Designing a nanobody against DsrB

How can a binder cover exposed aromatic and aliphatic side chains while also accommodating the acidic groups among them? Nonpolar surfaces favor burial, whereas carboxylates are costly to remove from water unless they find a polar partner. This site on protein DsrB from Sodalis glossinidius poses that problem for a nanobody.

Target sequence: MKLHNRVTVKTDGGPRREGTILAVEEFSEGVMYLVSLDDYPTGIWFFNELSSPDGIFVEPVVGETQAK

Starting nanobody: QVQLVESGGGLVQPGGSLRLSCAASGFTFEEFRNISMGWFRQAPGQGLEAVAAILWAIGFTYYADSVKGRFTISRDNSKNTLYLQMNSLRAEDTAVYYCAAGRNVLTLIARFFDYWGQGTLVTVSS

Folding the sequences together gives this model.
Amino acid sequence: MKLHNRVTVKTDGGPRREGTILAVEEFSEGVMYLVSLDDYPTGIWFFNELSSPDGIFVEPVVGETQAK
Amino acid sequence: QVQLVESGGGLVQPGGSLRLSCAASGFTFEEFRNISMGWFRQAPGQGLEAVAAILWAIGFTYYADSVKGRFTISRDNSKNTLYLQMNSLRAEDTAVYYCAAGRNVLTLIARFFDYWGQGTLVTVSS
Repeated sequence: MKLHNRVTVKTDGGPRREGTILAVEEFSEGVMYLVSLDDYPTGIWFFNELSSPDGIFVEPVVGETQAK
Repeated sequence: QVQLVESGGGLVQPGGSLRLSCAASGFTFEEFRNISMGWFRQAPGQGLEAVAAILWAIGFTYYADSVKGRFTISRDNSKNTLYLQMNSLRAEDTAVYYCAAGRNVLTLIARFFDYWGQGTLVTVSS
């Protein structure tokens, strides 16, 4: 997932929310994404952790076409 | 100056409940829009273990597997206070519990938390 890609983020038990990647940072623990949400347009950081299945917060939007 | 002060620790029997509080001060209104807070714990002779985290502004939560379904993190914006409701307590929950705050990332990774309280002891024993 790259800058400007549309994604969904895991919430606290509700439906996943759609947003846009504003920034990407890589760490030894995983990849962190700054995701703009409708009610938080400046963005919130979410992790996709390497070693935890529950730590995968950010997924591509279903049907998102990747550039070839 | 940012301060985090925990309270509510104590002795409780297995299967019991306890509610921890963390009073936060020294953050501006704008800073509260841009922080995460969390609870971490350290048992005697063990490393630091993440418990739960919350994004202050929108209330999204993230729980360690060991506490899911038993513990609930929450906050009260009007009191600038973070809570941890601990139910169905077990002996392995015995630890010093720390409140922490950091930048607006929803994570259980301790190094992203810049401010730490002094801790409150929870003992779960018969």

All structures and outcomes here come from computed predictions of the interface, not from measurements. Residues are numbered sequentially along each chain, without an antibody numbering scheme. Each variant edits the reference, meaning the best nanobody so far, and CDR1 to CDR3 are its binding loops.

1. Binder Ile58 in CDR2 touches target Ile44. In CDR3, Val105 meets target Met32 and Trp45, and Ile109 meets target Glu29, Phe47 and Glu49. Does I58L+V105A+I109R make a better or a worse binder? A better one is predicted, and it becomes the reference. Leu58 reaches target Tyr40 as well as Ile44, Ala105 keeps only Trp45, and Arg109 lies against Glu29 and Phe47. A positive charge plausibly suits this acidic neighborhood, but the combined result cannot assign credit.

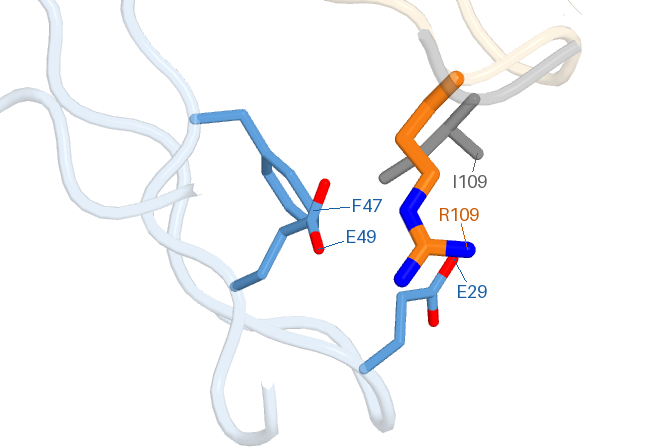
I109R beside target Glu29, Phe47 and Glu49, with the old side chain gray, the new one orange and the target residues blue. Each close-up shows one of several predicted models, with close polar atoms joined by dashes; the text follows the consensus of the predictions, so the two can differ.

2. Binder Ala57 grazes target Tyr40, Tyr62 touches target Phe57, and Arg103 forms a salt bridge with target Glu25 while resting on Trp45. Is A57W+Y62I+R103M expected to enhance or reduce affinity? It is expected to do neither, so the reference stays. Trp57 and Ile62 keep the old contacts, while Met103 lies against target Met32 and Trp45. Nonpolar contact may compensate for the lost salt bridge.

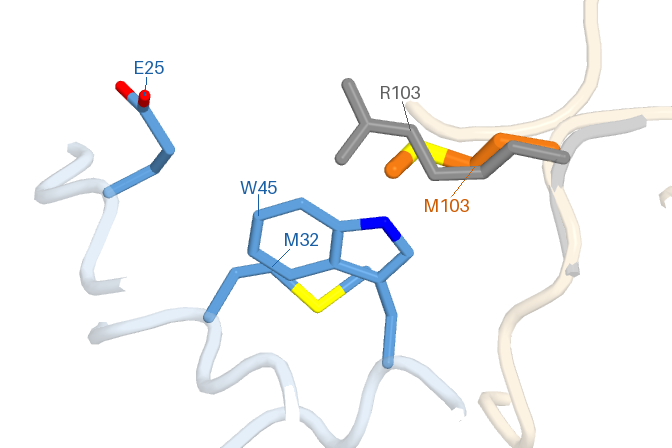
R103M with target Glu25, Met32 and Trp45.

3. Binder Phe112 in CDR3 sits against target Phe27, Met32 and Phe47. Following F112V, how does the binder compare with the reference? It is predicted to bind worse, and the edit is dropped. Val112 retains only target Met32. Valine is hydrophobic too, but it seems too short to reach the aromatic rings of this patch.

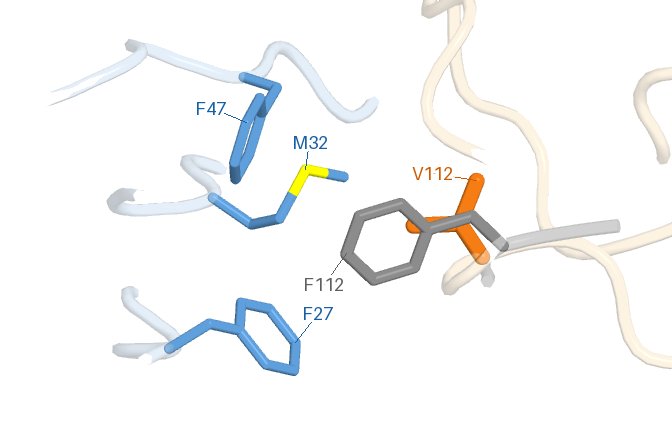
F112V with target Phe27, Met32 and Phe47.

4. In the binder's CDR1, Phe32 has no steady target contact and Asn34 hydrogen-bonds to target Tyr40. Binder Leu58 touches target Tyr40 and Ile44. What is the expected outcome of F32L+N34R+L58P? Binding is likely comparable, and the reference stands. None of the new residues holds a lasting contact, but binder Trp56 and Ala57 now meet target Tyr40, which may offset the losses.

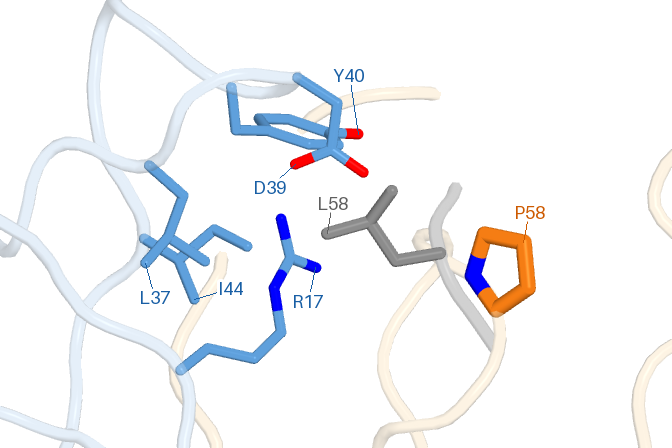
L58P with target Arg17, Leu37, Asp39, Tyr40 and Ile44.

5. Binder Leu58 contacts target Tyr40 and Ile44, Arg109 contacts target Glu29 and Phe47, and Phe112 covers target Phe27, Met32 and Phe47. Would L58I+R109Y+F112I give a better or a worse binder? A far worse one is predicted, and it is set aside. The complex cannot be modelled reliably, so the new contacts are unknown. Losing the Phe112 ring probably contributes, given variant 3, though the other edits may add to the cost.

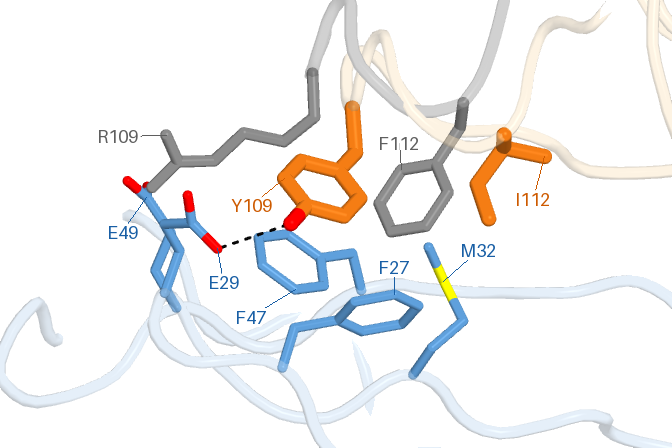
R109Y+F112I with target Phe27, Glu29, Met32, Phe47 and Glu49.

6. Binder Asn104 in CDR3 hydrogen-bonds to target Tyr40 and the Gly43 backbone, and pairs backbone to backbone with target Trp45. Should N104I raise or lower affinity? Neither is expected, so Asn104 stays. Ile104 keeps the backbone pairing and rests against target Tyr40 and Ile44. Nonpolar packing apparently can stand in for the side-chain hydrogen bonds.

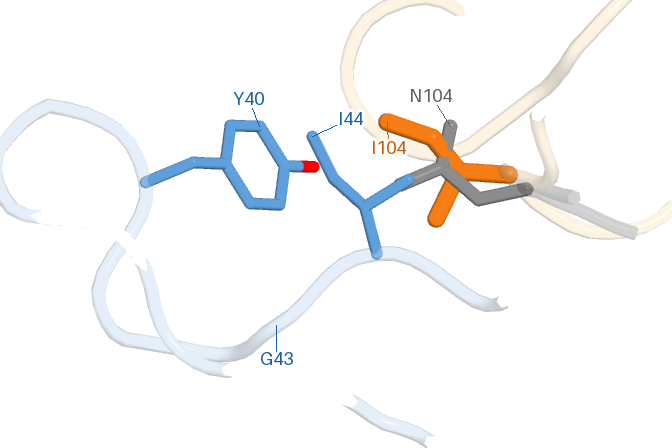
N104I with target Tyr40, Gly43 and Ile44.

7. Binder Ala105 touches target Trp45, while binder Phe29 and Ala110 have no regular partner on the target. After F29S+A105V+A110E, how does binding compare with the reference? It is predicted to be far worse, and the edits are discarded. No dependable binding arrangement emerges to explain why. Serine might unsettle CDR1, valine might crowd CDR3, or glutamate might repel the acidic target surface.

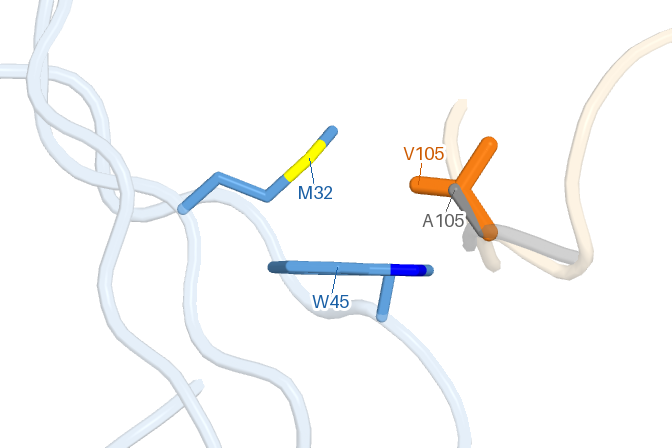
A105V with target Met32 and Trp45.

8. Binder Asn34 hydrogen-bonds to target Tyr40, and binder Ala110 makes no steady contact. What outcome is expected from N34R+A110R? Binding is likely slightly improved, and this variant becomes the reference. Arg34 only brushes target Tyr40, Arg110 finds no lasting partner, and binder Leu106 gains contact with target Thr11. A close approach of like charges, binder Asp65 and target Asp54, also disappears. Longer-range attraction to the acidic surface could explain the small gain, but neither edit is tested alone.

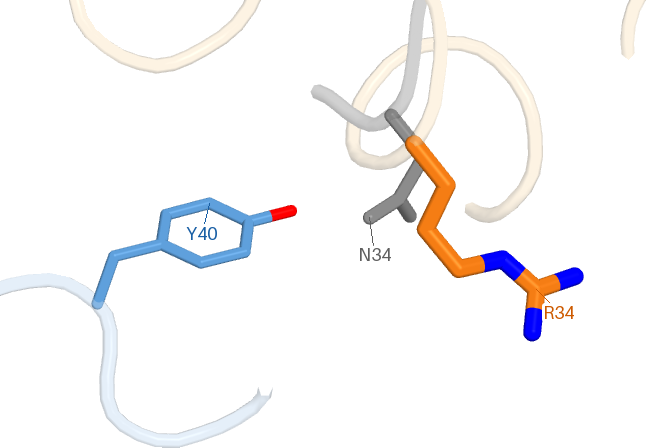
N34R with target Tyr40.

9. Binder Leu55 in CDR2 rests on target Ile44. Does L55V yield a better or a worse binder? A better one is predicted, and the edit is carried forward. Val55 still touches target Ile44, while binder Leu58 gains target Asp39, and binder Phe60 exchanges target Asp12 for Leu37 and Phe46. The shorter side chain may let its neighbors settle more closely onto the target.

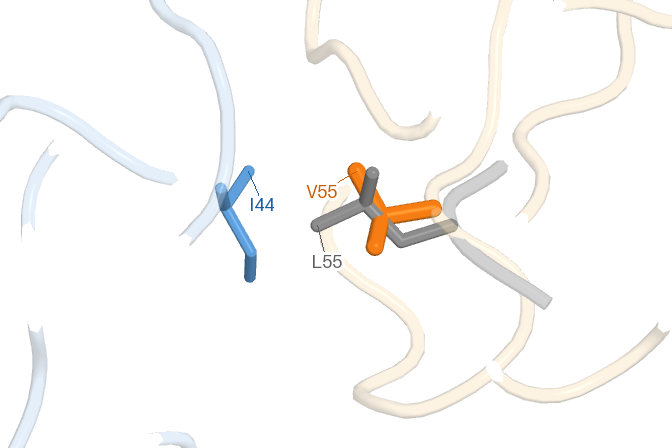
L55V with target Ile44.

10. Binder Arg34 has only glancing contact with target Tyr40. Is R34D expected to strengthen or weaken binding? Neither is expected, so Arg34 remains. Asp34 hydrogen-bonds to target Tyr40, but binder Asn104 loses its own bond to that residue, perhaps an even trade. Tolerance of this charge reversal suggests that position 34 does not need a positive charge.

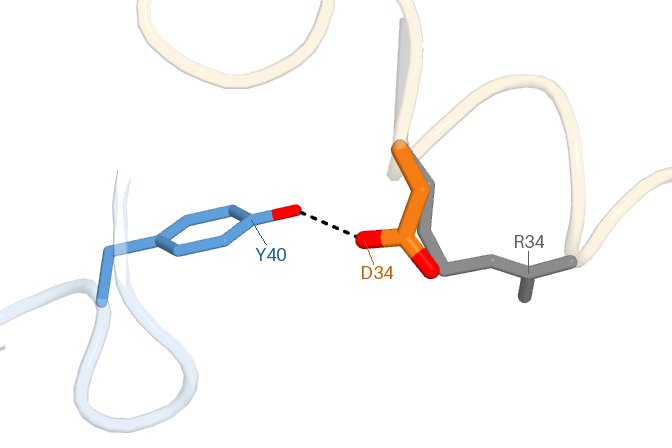
R34D with target Tyr40.

11. Binder Ala105 lies against target Trp45. With A105V alone, how does the binder compare with the reference? It is predicted to bind worse, so alanine is kept. Val105 touches target Met32 as well as Trp45, but binder Arg103 loses its contact with that tryptophan. The branched side chain may displace its neighbor. This fits variant 1, where the same Arg103 contact appears when alanine comes in.

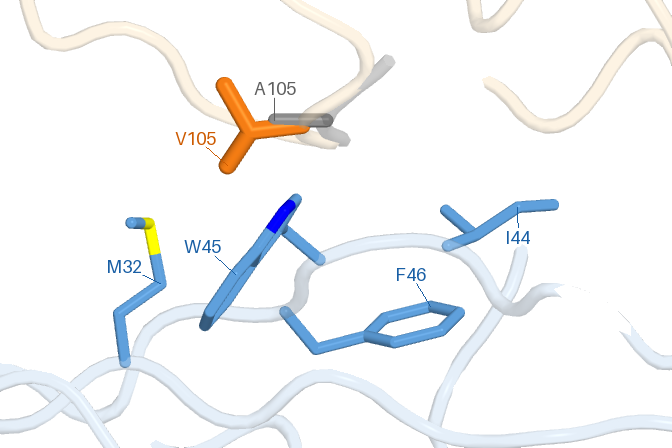
A105V with target Met32, Ile44, Trp45 and Phe46.

12. Binder Arg33 in CDR1 hydrogen-bonds through its backbone to target Tyr40. What is the expected result of R33F? Binding is likely comparable, and the reference is unchanged. Phe33 makes the same bond, which probably explains why such a different side chain matters so little.

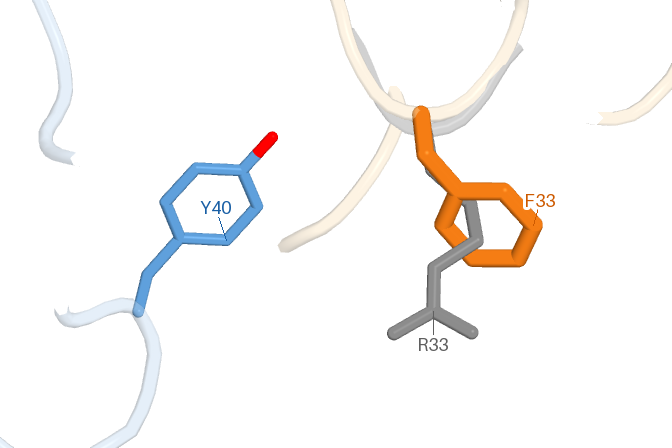
R33F with target Tyr40.

13. In the binder's CDR2, Phe60 touches target Thr11, Arg17, Leu37, Ile44 and Phe46. Binder Thr61 skims target Thr11 and Asp12, and Tyr62 meets target Phe57. Does F60E+T61R+Y62M make the binder better or worse? Neither, by prediction, and the edits are not kept. Glu60 touches target Thr11 and hydrogen-bonds to the Asp12 backbone, Arg61 grazes that aspartate, and Met62 retains target Phe57. The new bond may compensate in part, but the contacts do not fully explain why so much packing is dispensable.

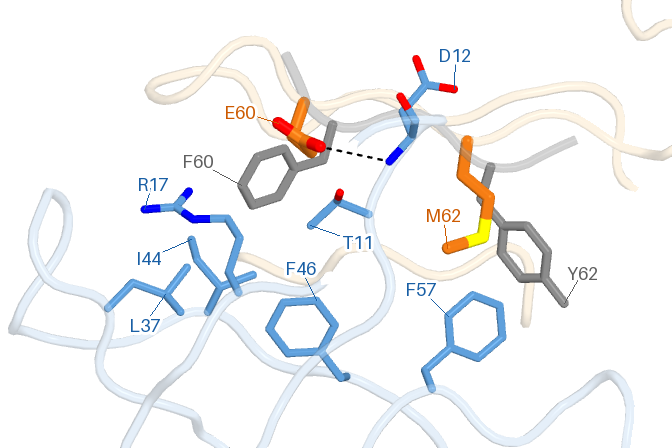
F60E+Y62M with target Thr11, Asp12, Arg17, Leu37, Ile44, Phe46 and Phe57.

14. Binder Thr61 lightly contacts target Thr11 and Asp12, and Phe112 spans target Phe27, Met32 and Phe47. Is T61K+F112S expected to enhance or reduce affinity? It is expected to reduce it greatly, so the reference holds. The modelled placement is too uncertain for new contacts to be read. In light of variant 3, the likelier cause is a small polar serine replacing the ring at a hydrophobic patch, although T61K is not tested separately.

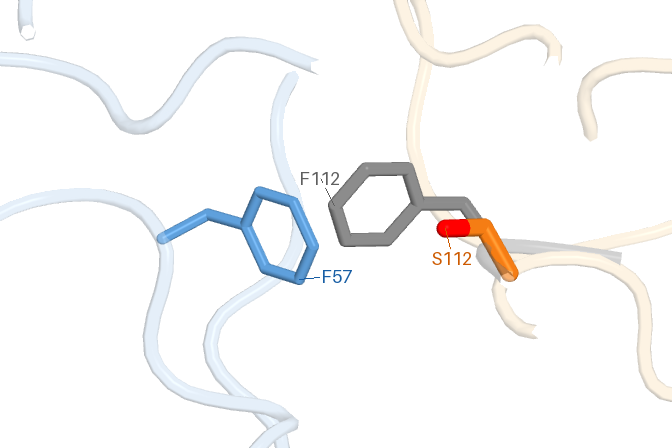
F112S with target Phe57, the old binder superimposed on the new pose.

15. Binder Arg34 just reaches target Tyr40. Following R34W, how does the binder fare against the reference? It is predicted to bind comparably, and the edit is not adopted. Trp34 lies against target Thr42, while binder Asn104 loses its hydrogen bond to target Tyr40. With basic, acidic and aromatic residues faring alike, position 34 appears permissive.

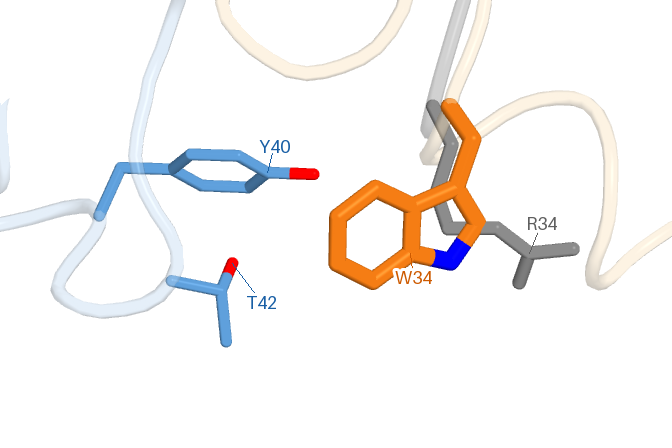
R34W with target Tyr40 and Thr42.

16. Binder Arg103, Arg109 and Arg111 form salt bridges with target Glu25, Glu49 and Glu29, respectively, and also lean on target Trp45, Phe47 and Phe27. What outcome is expected from R103Y+R109N+R111Y? Binding is likely greatly impaired, and the arginines stay. Tyr103 keeps target Trp45, Asn109 scarcely reaches target Glu29, and Tyr111 has no steady contact. The salt bridges vanish, and binder Phe112 loses target Phe47. Charge pairing probably matters collectively, since variant 2 gives up the Arg103 bridge without a net cost.

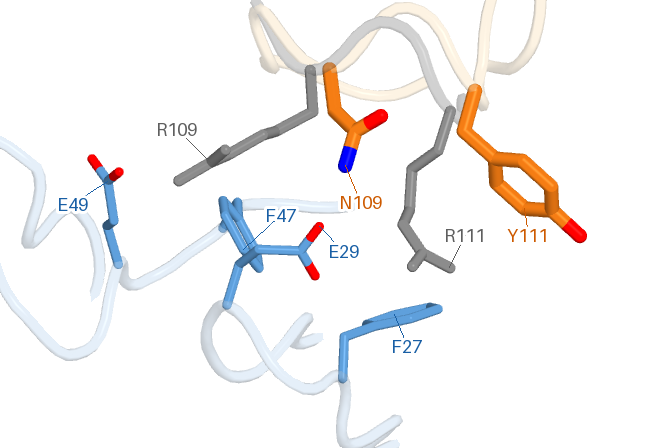
R109N+R111Y with target Phe27, Glu29, Phe47 and Glu49.

The best design overall is variant 9, which carries N34R+L55V+I58L+V105A+I109R+A110R. It is predicted to bind far better than the starting nanobody, with moderate confidence in the modelled interface.

Final nanobody: QVQLVESGGGLVQPGGSLRLSCAASGFTFEEFRRISMGWFRQAPGQGLEAVAAIVWALGFTYYADSVKGRFTISRDNSKNTLYLQMNSLRAEDTAVYYCAAGRNALTLRRRFFDYWGQGTLVTVSS

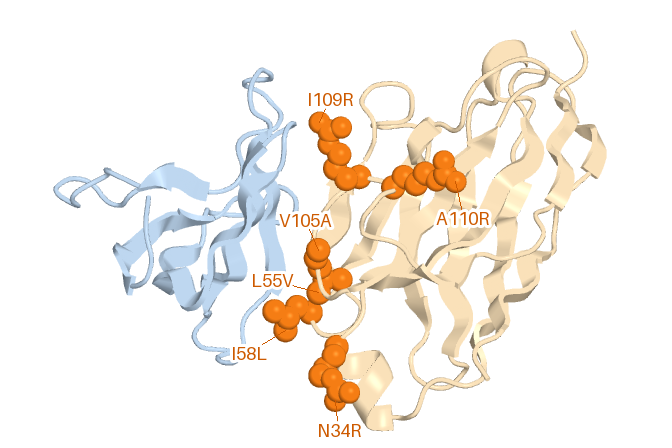
The whole final complex, with the target pale blue, the binder pale orange and the side chains that differ from the start as orange spheres.

The predictions favor an interface carried by CDR3. Binder residues 104 and 106 pair their backbones with target Trp45, and Leu106 covers target Phe46 and Phe57. Phenylalanine at 112 suits the target patch of Phe27, Met32 and Phe47, while a small alanine is preferred at 105. Arginines at 103, 109 and 111 suit the site's mixed chemistry, pairing with glutamates while lying against aromatic rings. In CDR2, valine is favored over leucine at 55, beside target Ile44. Binder positions 33, 34 and 60 to 62 tolerate the substitutions in the comparable variants, as does the side chain at 104. The predictions argue against replacing the Phe112 ring with a smaller side chain, enlarging Ala105 to valine, or removing the salt-bridging CDR3 arginines together.